# Shaping a minibinder against the protease Prp

A histidine sat on one of the target's helices, flanked by leucines and a turn away from a glycine, offering a polar ring amid largely nonpolar neighbors. It belonged to the ribosomal processing cysteine protease Prp from Eubacteriales, and facing it was a 74-residue minibinder.

Target sequence: MINRIEFFKSGDMLTGFECKGHTGFADEGNDVLCAFISSACYLTANTITDVIKLDARASASDGYMSLRIKSSPEKAQDILNGLVLHMTELQKDYPQNIKVTISEV

Starting binder sequence: SRLARLLRISLKAYPKDLPPELAEARERILNASDEEGLRIARDIARNVPEEVAADSPIGLIVYNAFLIVDRFSQ

Predicted structure:
């Protein structure tokens, strides 16, 4: 099982992310790793849309989530950089289970 | 343990802007043994309401890390 997390950036600012994995992670797995990844990605997206209240497009379906900020992403930088650090540290410990990339958009 | 390691990784990623009770718990967990850290996390999950974290952009992620520990600590 591999979880793929792609962050989007424009210049020096993160603007969103896309998270992919297999459906049914929580149901098939006692895989606590997948629980931490899913929770962090979901709550980051919800925090940006519902707490910080930035204009953003969010999508979710089985094994897929994305968030793309449409407005200025400045107020989301701390939480997005936290997610980058979190996923990157997981990748160091579980390189066969998670892949993290960052792409210019 | 794997659960304790995953908890510590999550907590280290979000060091700022936590509600005081969660910030205190984070510090205690990061300085504790695996067993004691998991016990602290379970205690928070069971006794501290989500409302404590509701107004913190980062606090909800940390709070849910404690919920995950409680869920997988059977």
């Amino acid at each position: 099982m591999i979880n793929r997390i792609e962050f989007f950036k424009s210049g020096d600012m993160l603007t969103g992310f896309e998270c992919k994995g297999h459906t049914g992670f929580a149901d098939e797995g006692n895989d606590v790793l997948c629980a931490f990844i899913s929770s962090a990605c979901y709550l980051t997206a919800n925090t940006i849309t519902d707490v910080i209240k930035l204009d953003a497009r969010a999508s979710a379906s089985d094994g897929y989530m994305s968030l793309r900020i449409k407005s200025s992403p400045e107020k989301a930088q701390d939480i997005l950089n936290g997610l980058v650090l979190h996923m990157t540290e997981l990748q160091k410990d579980y390189p066969q289970n998670i892949k993290v990339t960052i792409s210019e958009v | 343990s794997r659960l304790a390691r995953l908890l510590r990784i999550s907590l280290k990623a979000y060091p700022k802007d936590l509600p005081p009770e969660l910030a205190e718990a984070r510090e205690r967990i990061l300085n504790a043994s695996d067993e004691e850290g998991l016990r602290i996390a379970r205690d928070i999950a069971r006794n501290v309401p989500e409302e404590v974290a509701a107004d913190s952009p980062i606090g909800l992620i940390v709070y849910n890390a404690f919920l995950i520990v409680d869920r997988f600590s059977q």

Every structure and outcome here came from computation, and none was measured at the bench.

The binder's first helix and the following loop lay against that histidine, His86, and the target's Val32, Phe36, Leu90 and Tyr94. Its fifth helix ran across the target's Ala35, Phe36, Leu43, Thr47 and Ile79. Each variant was built from, and compared with, the best design so far, which we call the template.

## D17K/L60I

D17K/L60I lowered the predicted affinity. The binder's Asp17 had sat near a like charge, the target's Asp78, and lysine turned that into a salt bridge. Isoleucine at 60 rested against the target's Leu43, which leucine had only grazed. Both looked like gains, so the contacts did not explain the loss, and the starting design remained the template.

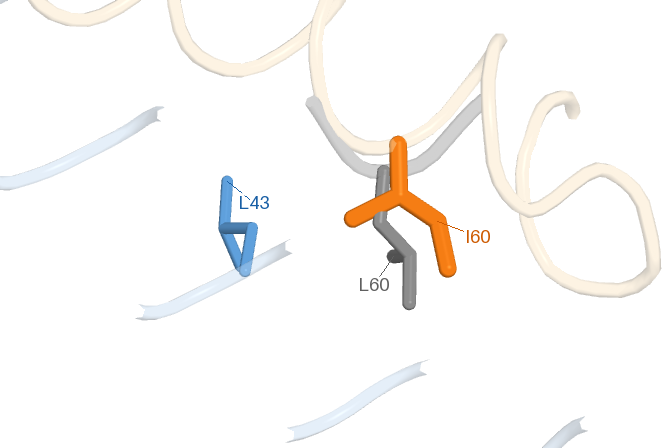
L60I beside the target's Leu43, with the old side chain in gray, the new one in orange and target residues in blue. Dashes in these pictures mark polar contacts in a single prediction; the text goes by what most predictions agree on, which may be fewer bonds.

## A13K/Y14F

The calculation strongly disfavored A13K/Y14F, and no reliable binding arrangement emerged. The binder's Ala13 had nestled against the target's Leu85 and His86, while its Tyr14 hydrogen-bonded to His86. A long, charged lysine may not have fitted the alanine's place, but this pair alone could not separate the two changes.

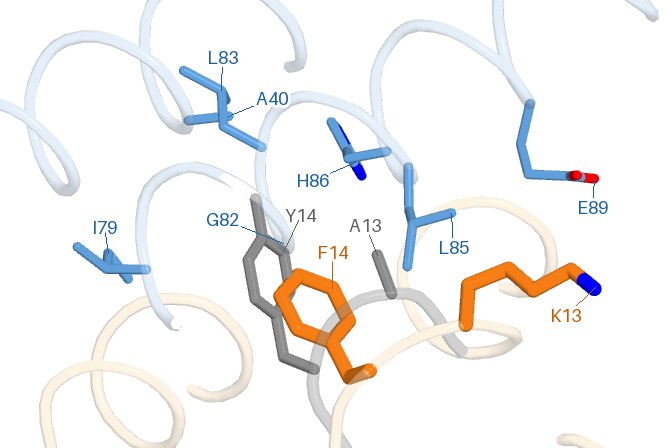
A13K/Y14F near the target's Gly82, Leu85 and His86.

## R2E/P15K

With R2E/P15K, predicted affinity rose. Arg2, on the binder's first helix, had only brushed the target, whereas glutamate hydrogen-bonded to the target's Tyr94, whose hydroxyl suits a carboxylate partner.

Neither proline nor lysine at loop position 15 held a steady contact. Next door, however, the binder's Tyr14 gained the target's Leu83, and its Lys16 formed a salt bridge with Asp78, perhaps because removing proline let the loop resettle. The credit could not be divided, and both changes entered the template.

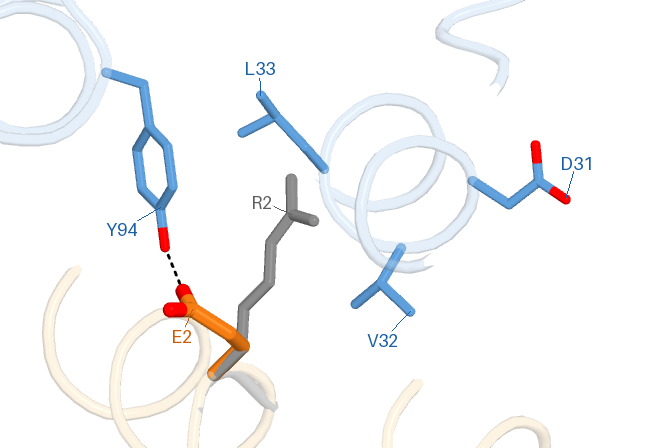
R2E near the target's Asp31, Val32, Leu33 and Tyr94.

## A13N

A13N was heavily disfavored by the calculation, leaving no dependable model of the complex. This time the alanine was replaced on its own. Its methyl group had fitted against the target's Leu85 and His86, and a larger, polar amide probably could not be accommodated there.

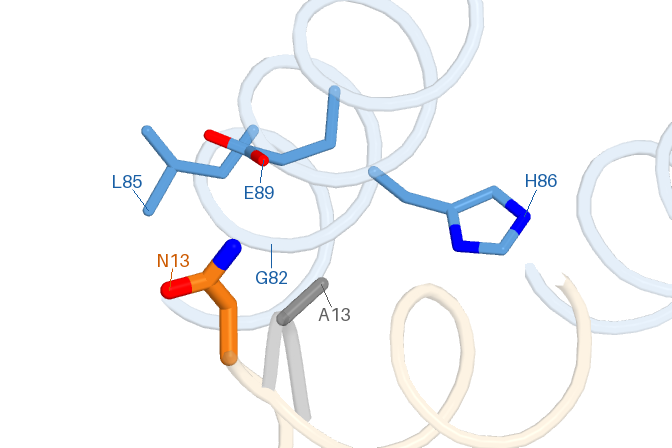
A13N beside the target's Gly82, Leu85, His86 and Glu89.

## R5N/F72Y

Predicted affinity was essentially unchanged by R5N/F72Y. Asparagine hydrogen-bonded to the target's Asp93 and Tyr94, which arginine had hardly reached. On the fifth helix, tyrosine kept the phenylalanine's contacts with the target's Val32 and Ala35 and added a hydrogen bond to the Gly29 backbone. But the binder's Glu2 lost its bond to Tyr94, and Pro57 and Ile58 each gave up some packing. Gains and losses may have cancelled, and the template stood.

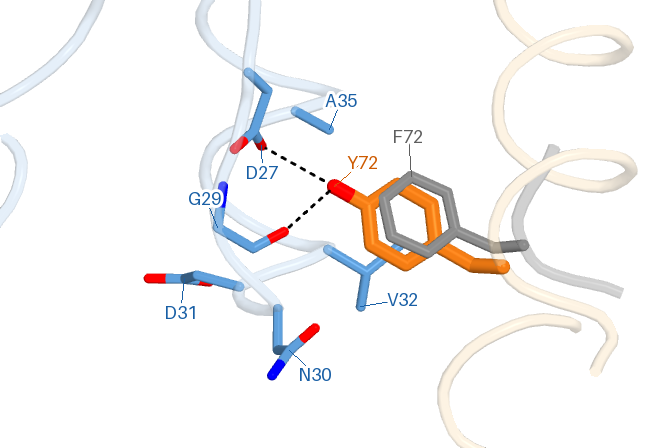
F72Y near the target's Gly29, Asn30, Val32 and Ala35.

## A13H

For A13H, predicted affinity was far lower, and the binder could not be placed with confidence. An imidazole ring is much bulkier than the methyl that had touched the target's Leu85 and His86. Together with asparagine, it suggested little room here for large or polar groups.

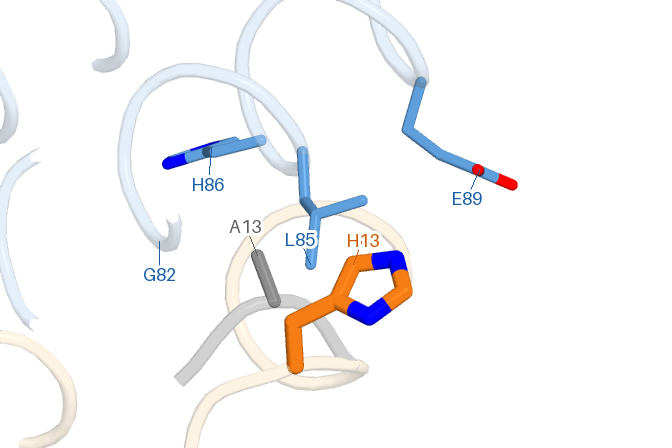
A13H beside the target's Gly82, Leu85, His86 and Glu89.

## I58H

The calculation favored I58H. Isoleucine, on the binder's fifth helix, had simply leaned on the target's Asp78 and Ile79. Histidine kept the Ile79 contact and hydrogen-bonded to the backbone of Asp78, plausibly because its ring offers both a flat surface and a polar nitrogen. Elsewhere, the binder's Glu2, Pro57 and Phe72 gained packing with Tyr94, Ile79 and Gly29, respectively. The gain belonged to this single change, and His58 joined the template.

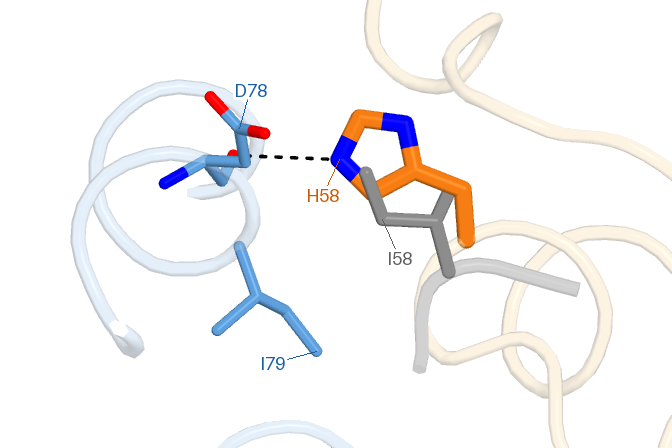
I58H against the target's Asp78 and Ile79.

## E2K/R5Q

E2K/R5Q made no appreciable difference to predicted affinity. Lysine still lay against the target's Tyr94 but hydrogen-bonded to the Gly29 backbone instead. Glutamine at 5 bonded to the target's Asp93 and Tyr94, while the binder's Phe72 lost touch with Gly29. This polar edge seemed to accept alternative bonding patterns, and neither change was kept.

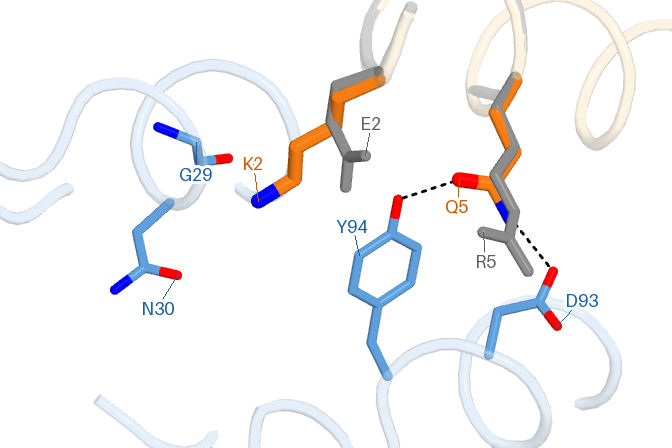
E2K/R5Q near the target's Gly29, Asn30, Asp93 and Tyr94.

## F72M

The calculation was indifferent to F72M. The phenylalanine ring had spread over the target's Gly29, Asp31, Val32 and Ala35, whereas methionine held only Val32, and the binder's Ile61 slipped off Ile79. The broader footprint apparently contributed little, though Phe72 stayed in the template.

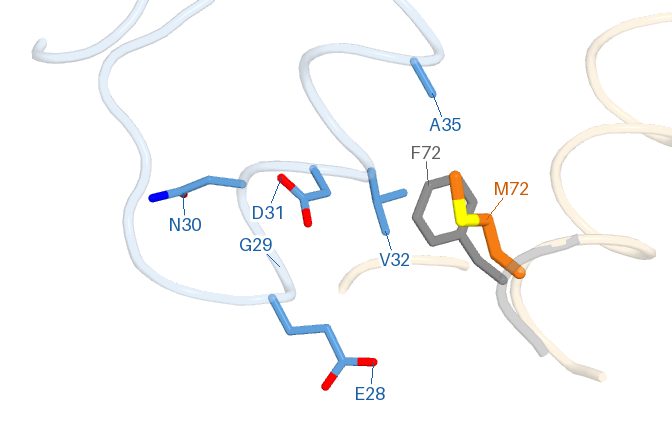
F72M near the target's Gly29, Asp31, Val32 and Ala35.

## Y14F

Y14F on its own left predicted affinity about level. Removing the hydroxyl cost the hydrogen bond to the target's His86, but the ring still lay against Gly82, Leu83 and His86, and also reached Ala40. The binder's Lys16 salt bridge and its Phe72 contact with Gly29 disappeared too. Tyr14 was retained, but its hydroxyl looked dispensable, which pointed to lysine as the likelier problem in A13K/Y14F.

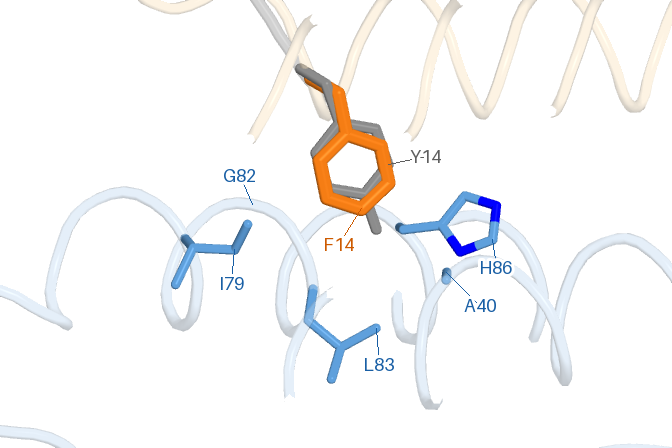
Y14F among the target's Ala40, Gly82, Leu83 and His86.

## Y14L/N64L

Predicted affinity fell sharply with Y14L/N64L, and no convincing complex formed in the model. Leucine removed the flat ring that had fitted against the target's Gly82, Leu83 and His86. The second leucine replaced an asparagine touching the target's Leu43, a seemingly reasonable nonpolar match. Losing the ring was a plausible cause, but either change could have been responsible.

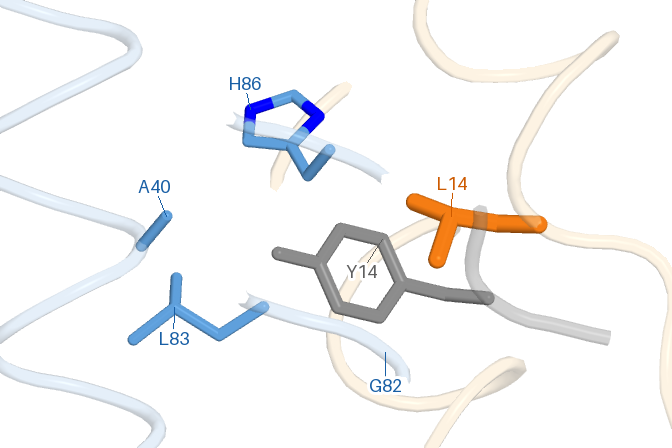
Y14L among the target's Ala40, Gly82, Leu83 and His86.

## L6M/I68P

L6M/I68P was strongly disfavored by the calculation, with the binder's placement left unresolved. Its Leu6 had sat among the target's Val32, Leu33, Phe36 and Tyr94, and its Ile68 against Ala35 and Phe36, so both sides of the contact with Phe36 changed at once. Proline lacks the backbone hydrogen a helix needs and may have distorted the fifth helix, although methionine was not tested separately.

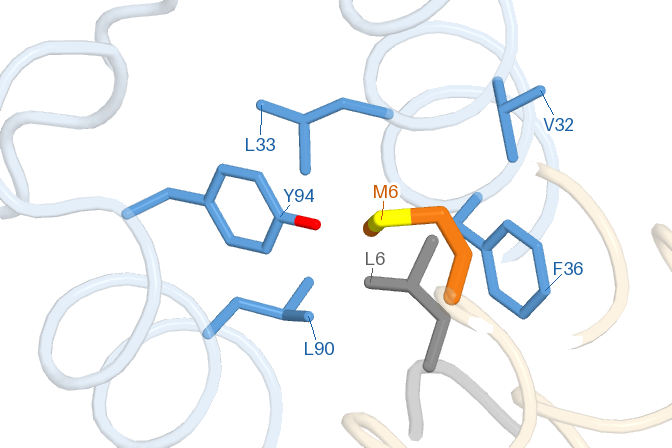
L6M among the target's Val32, Leu33, Phe36, Leu90 and Tyr94.

## L3M

Predicted affinity held steady with L3M. The binder's Leu3 had only skimmed the target's Val32 and Phe36. The more flexible methionine settled onto Val32, while the binder's Phe72 lost Gly29. A closer contact at this margin brought no evident benefit, and the template kept leucine.

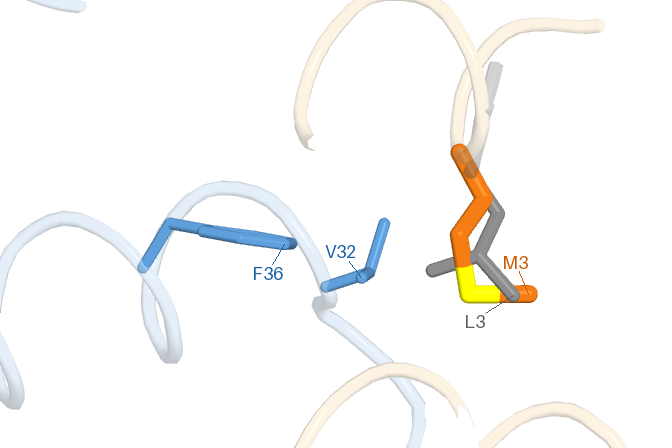
L3M near the target's Val32 and Phe36.

## L3F/L6I

The calculation disfavored L3F/L6I. Phenylalanine engaged the target's Val32 and Phe36, and isoleucine kept all of Leu6's partners. The binder's Leu7 even gained Phe36, and its Ser10 bonded to His86. On the fifth helix, however, Ile61 lost the target's Ile79, and Phe72 traded Gly29 and Asp31 for Phe25. The bulky ring or isoleucine's branching near the backbone may have shifted the fit, but the contacts gave no clear answer.

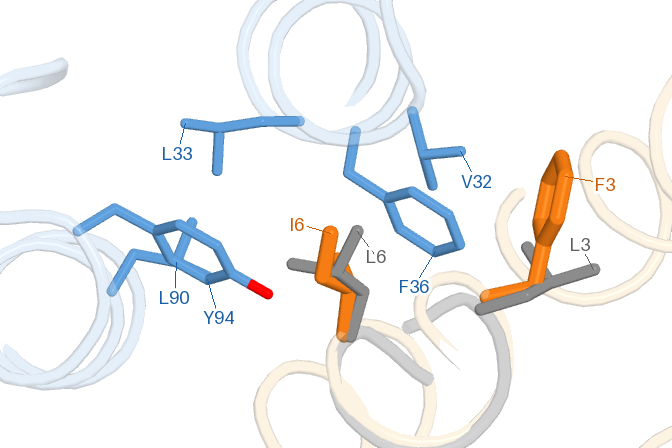
L3F/L6I near the target's Val32, Leu33, Phe36 and Tyr94.

## L3I/R5E

L3I/R5E was neither favored nor disfavored by the calculation. Isoleucine made firmer contact with the target's Val32 than leucine had. Glutamate at 5 put a negative charge near the target's Asp93, and the binder's Glu2 let go of Tyr94. Either these effects balanced or this end of the helix mattered little, and the template was unchanged.

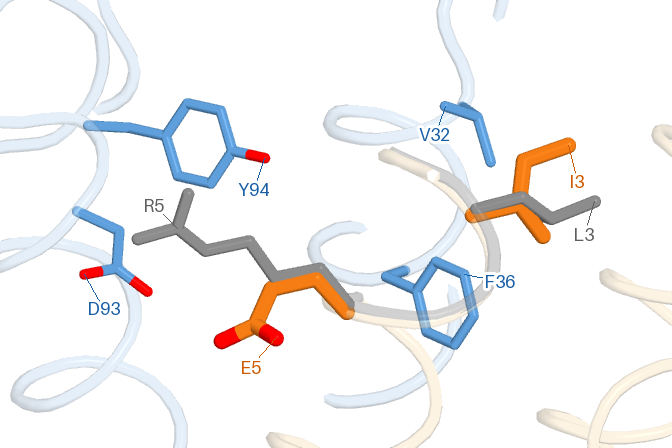
L3I/R5E near the target's Val32, Phe36, Asp93 and Tyr94.

## I9M/Y14R

Much lower predicted affinity followed I9M/Y14R, which yielded no trustworthy arrangement of the partners. The binder's Ile9 had rested on the target's Glu89 and Leu90. Arginine at 14 would bring a charge into the largely nonpolar spot beside the target's Gly82 and Leu83. As with leucine, the result fitted a need for an aromatic ring, but a second change again prevented a firm assignment.

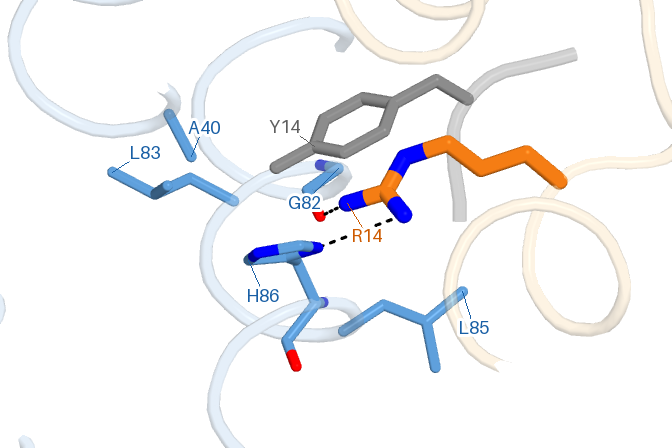
Y14R near the target's Ala40, Gly82, Leu83 and His86.

## E2K/A13V

With E2K/A13V, predicted affinity stayed comparable to the template's. Lysine gave up the hydrogen bond to the target's Tyr94 but lay against it and Val32. Valine kept alanine's partners, Leu85 and His86, and added Gly82. Nearby contacts reshuffled: the binder's Ser10 left Phe36 and bonded to His86, while its Tyr14 lost Leu83. Position 13 thus appeared to tolerate a slightly larger side chain if compact and nonpolar. Neither change was carried forward.

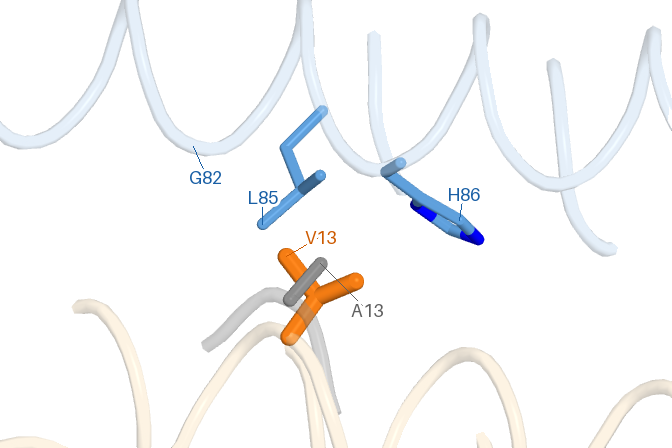
A13V against the target's Gly82, Leu85 and His86.

## K16S/F72Y

K16S/F72Y produced no clear shift in predicted affinity. Serine replaced the lysine's salt bridge to the target's Asp78 with a hydrogen bond, and the binder's His58 gained a bond to that aspartate as well. Tyrosine kept only the target's Val32 and Ala35, and the binder's Pro57 lost Ile79. Neutral partners seemed able to satisfy Asp78, and the template remained.

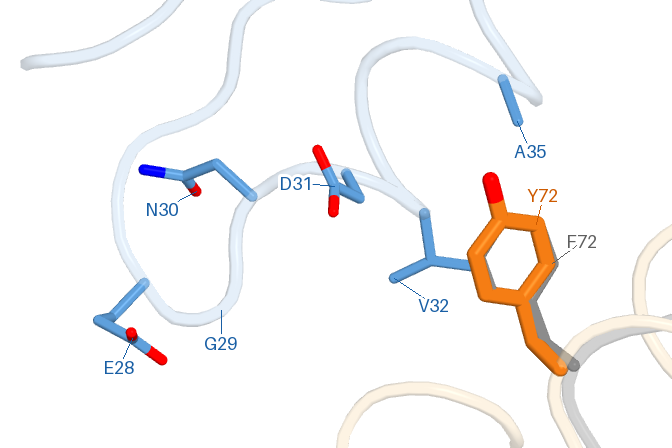
F72Y near the target's Gly29, Asp31, Val32 and Ala35.

## The final design and what Prp asked of it

The best design overall carried R2E/P15K/I58H. Its predicted affinity was far higher than that of the start, and its interface was modelled with confidence.

Final binder sequence: SELARLLRISLKAYKKDLPPELAEARERILNASDEEGLRIARDIARNVPEEVAADSPHGLIVYNAFLIVDRFSQ

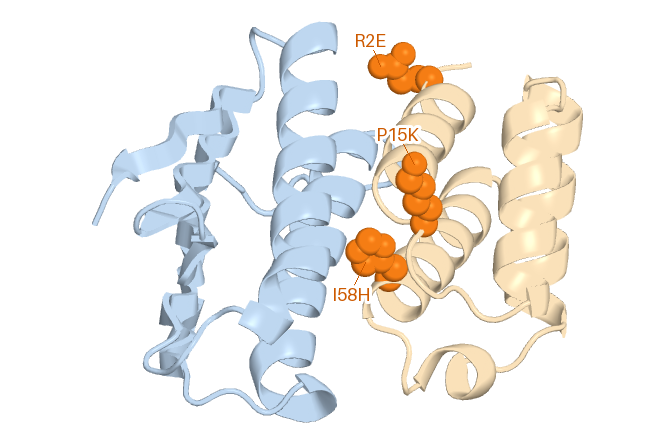
The final complex, with the target in pale blue, the binder in pale orange and the side chains that differ from the start as orange spheres.

The predictions favored a nonpolar core with polar contacts at its edges. The binder's Leu6, Ser10 and Ile68 surrounded the target's Phe36, Ile9 met Leu90, and Pro57, Ile61 and Asn64 covered the patch around Leu43 and Ile79, though none of these was varied alone. Beside the target's His86, the models preferred a small nonpolar residue at binder position 13 and accepted either tyrosine or phenylalanine at 14.

At the edges, the calculation favored histidine at 58, bonding to the target's Asp78 backbone while touching Ile79. It also favored Glu2 and Lys15 as a pair, although position 2 could be changed again with little effect. Positions 5, 16 and 72 were similarly forgiving, and position 3 accepted methionine or isoleucine.

The predictions argued most clearly against bulky or polar residues at 13. Less certainly, because the changes came in pairs, they argued against losing the ring at 14, placing proline at 68, or combining Phe3 with Ile6. An added salt bridge or hydrogen bond was not, by itself, a reliable sign of higher predicted affinity.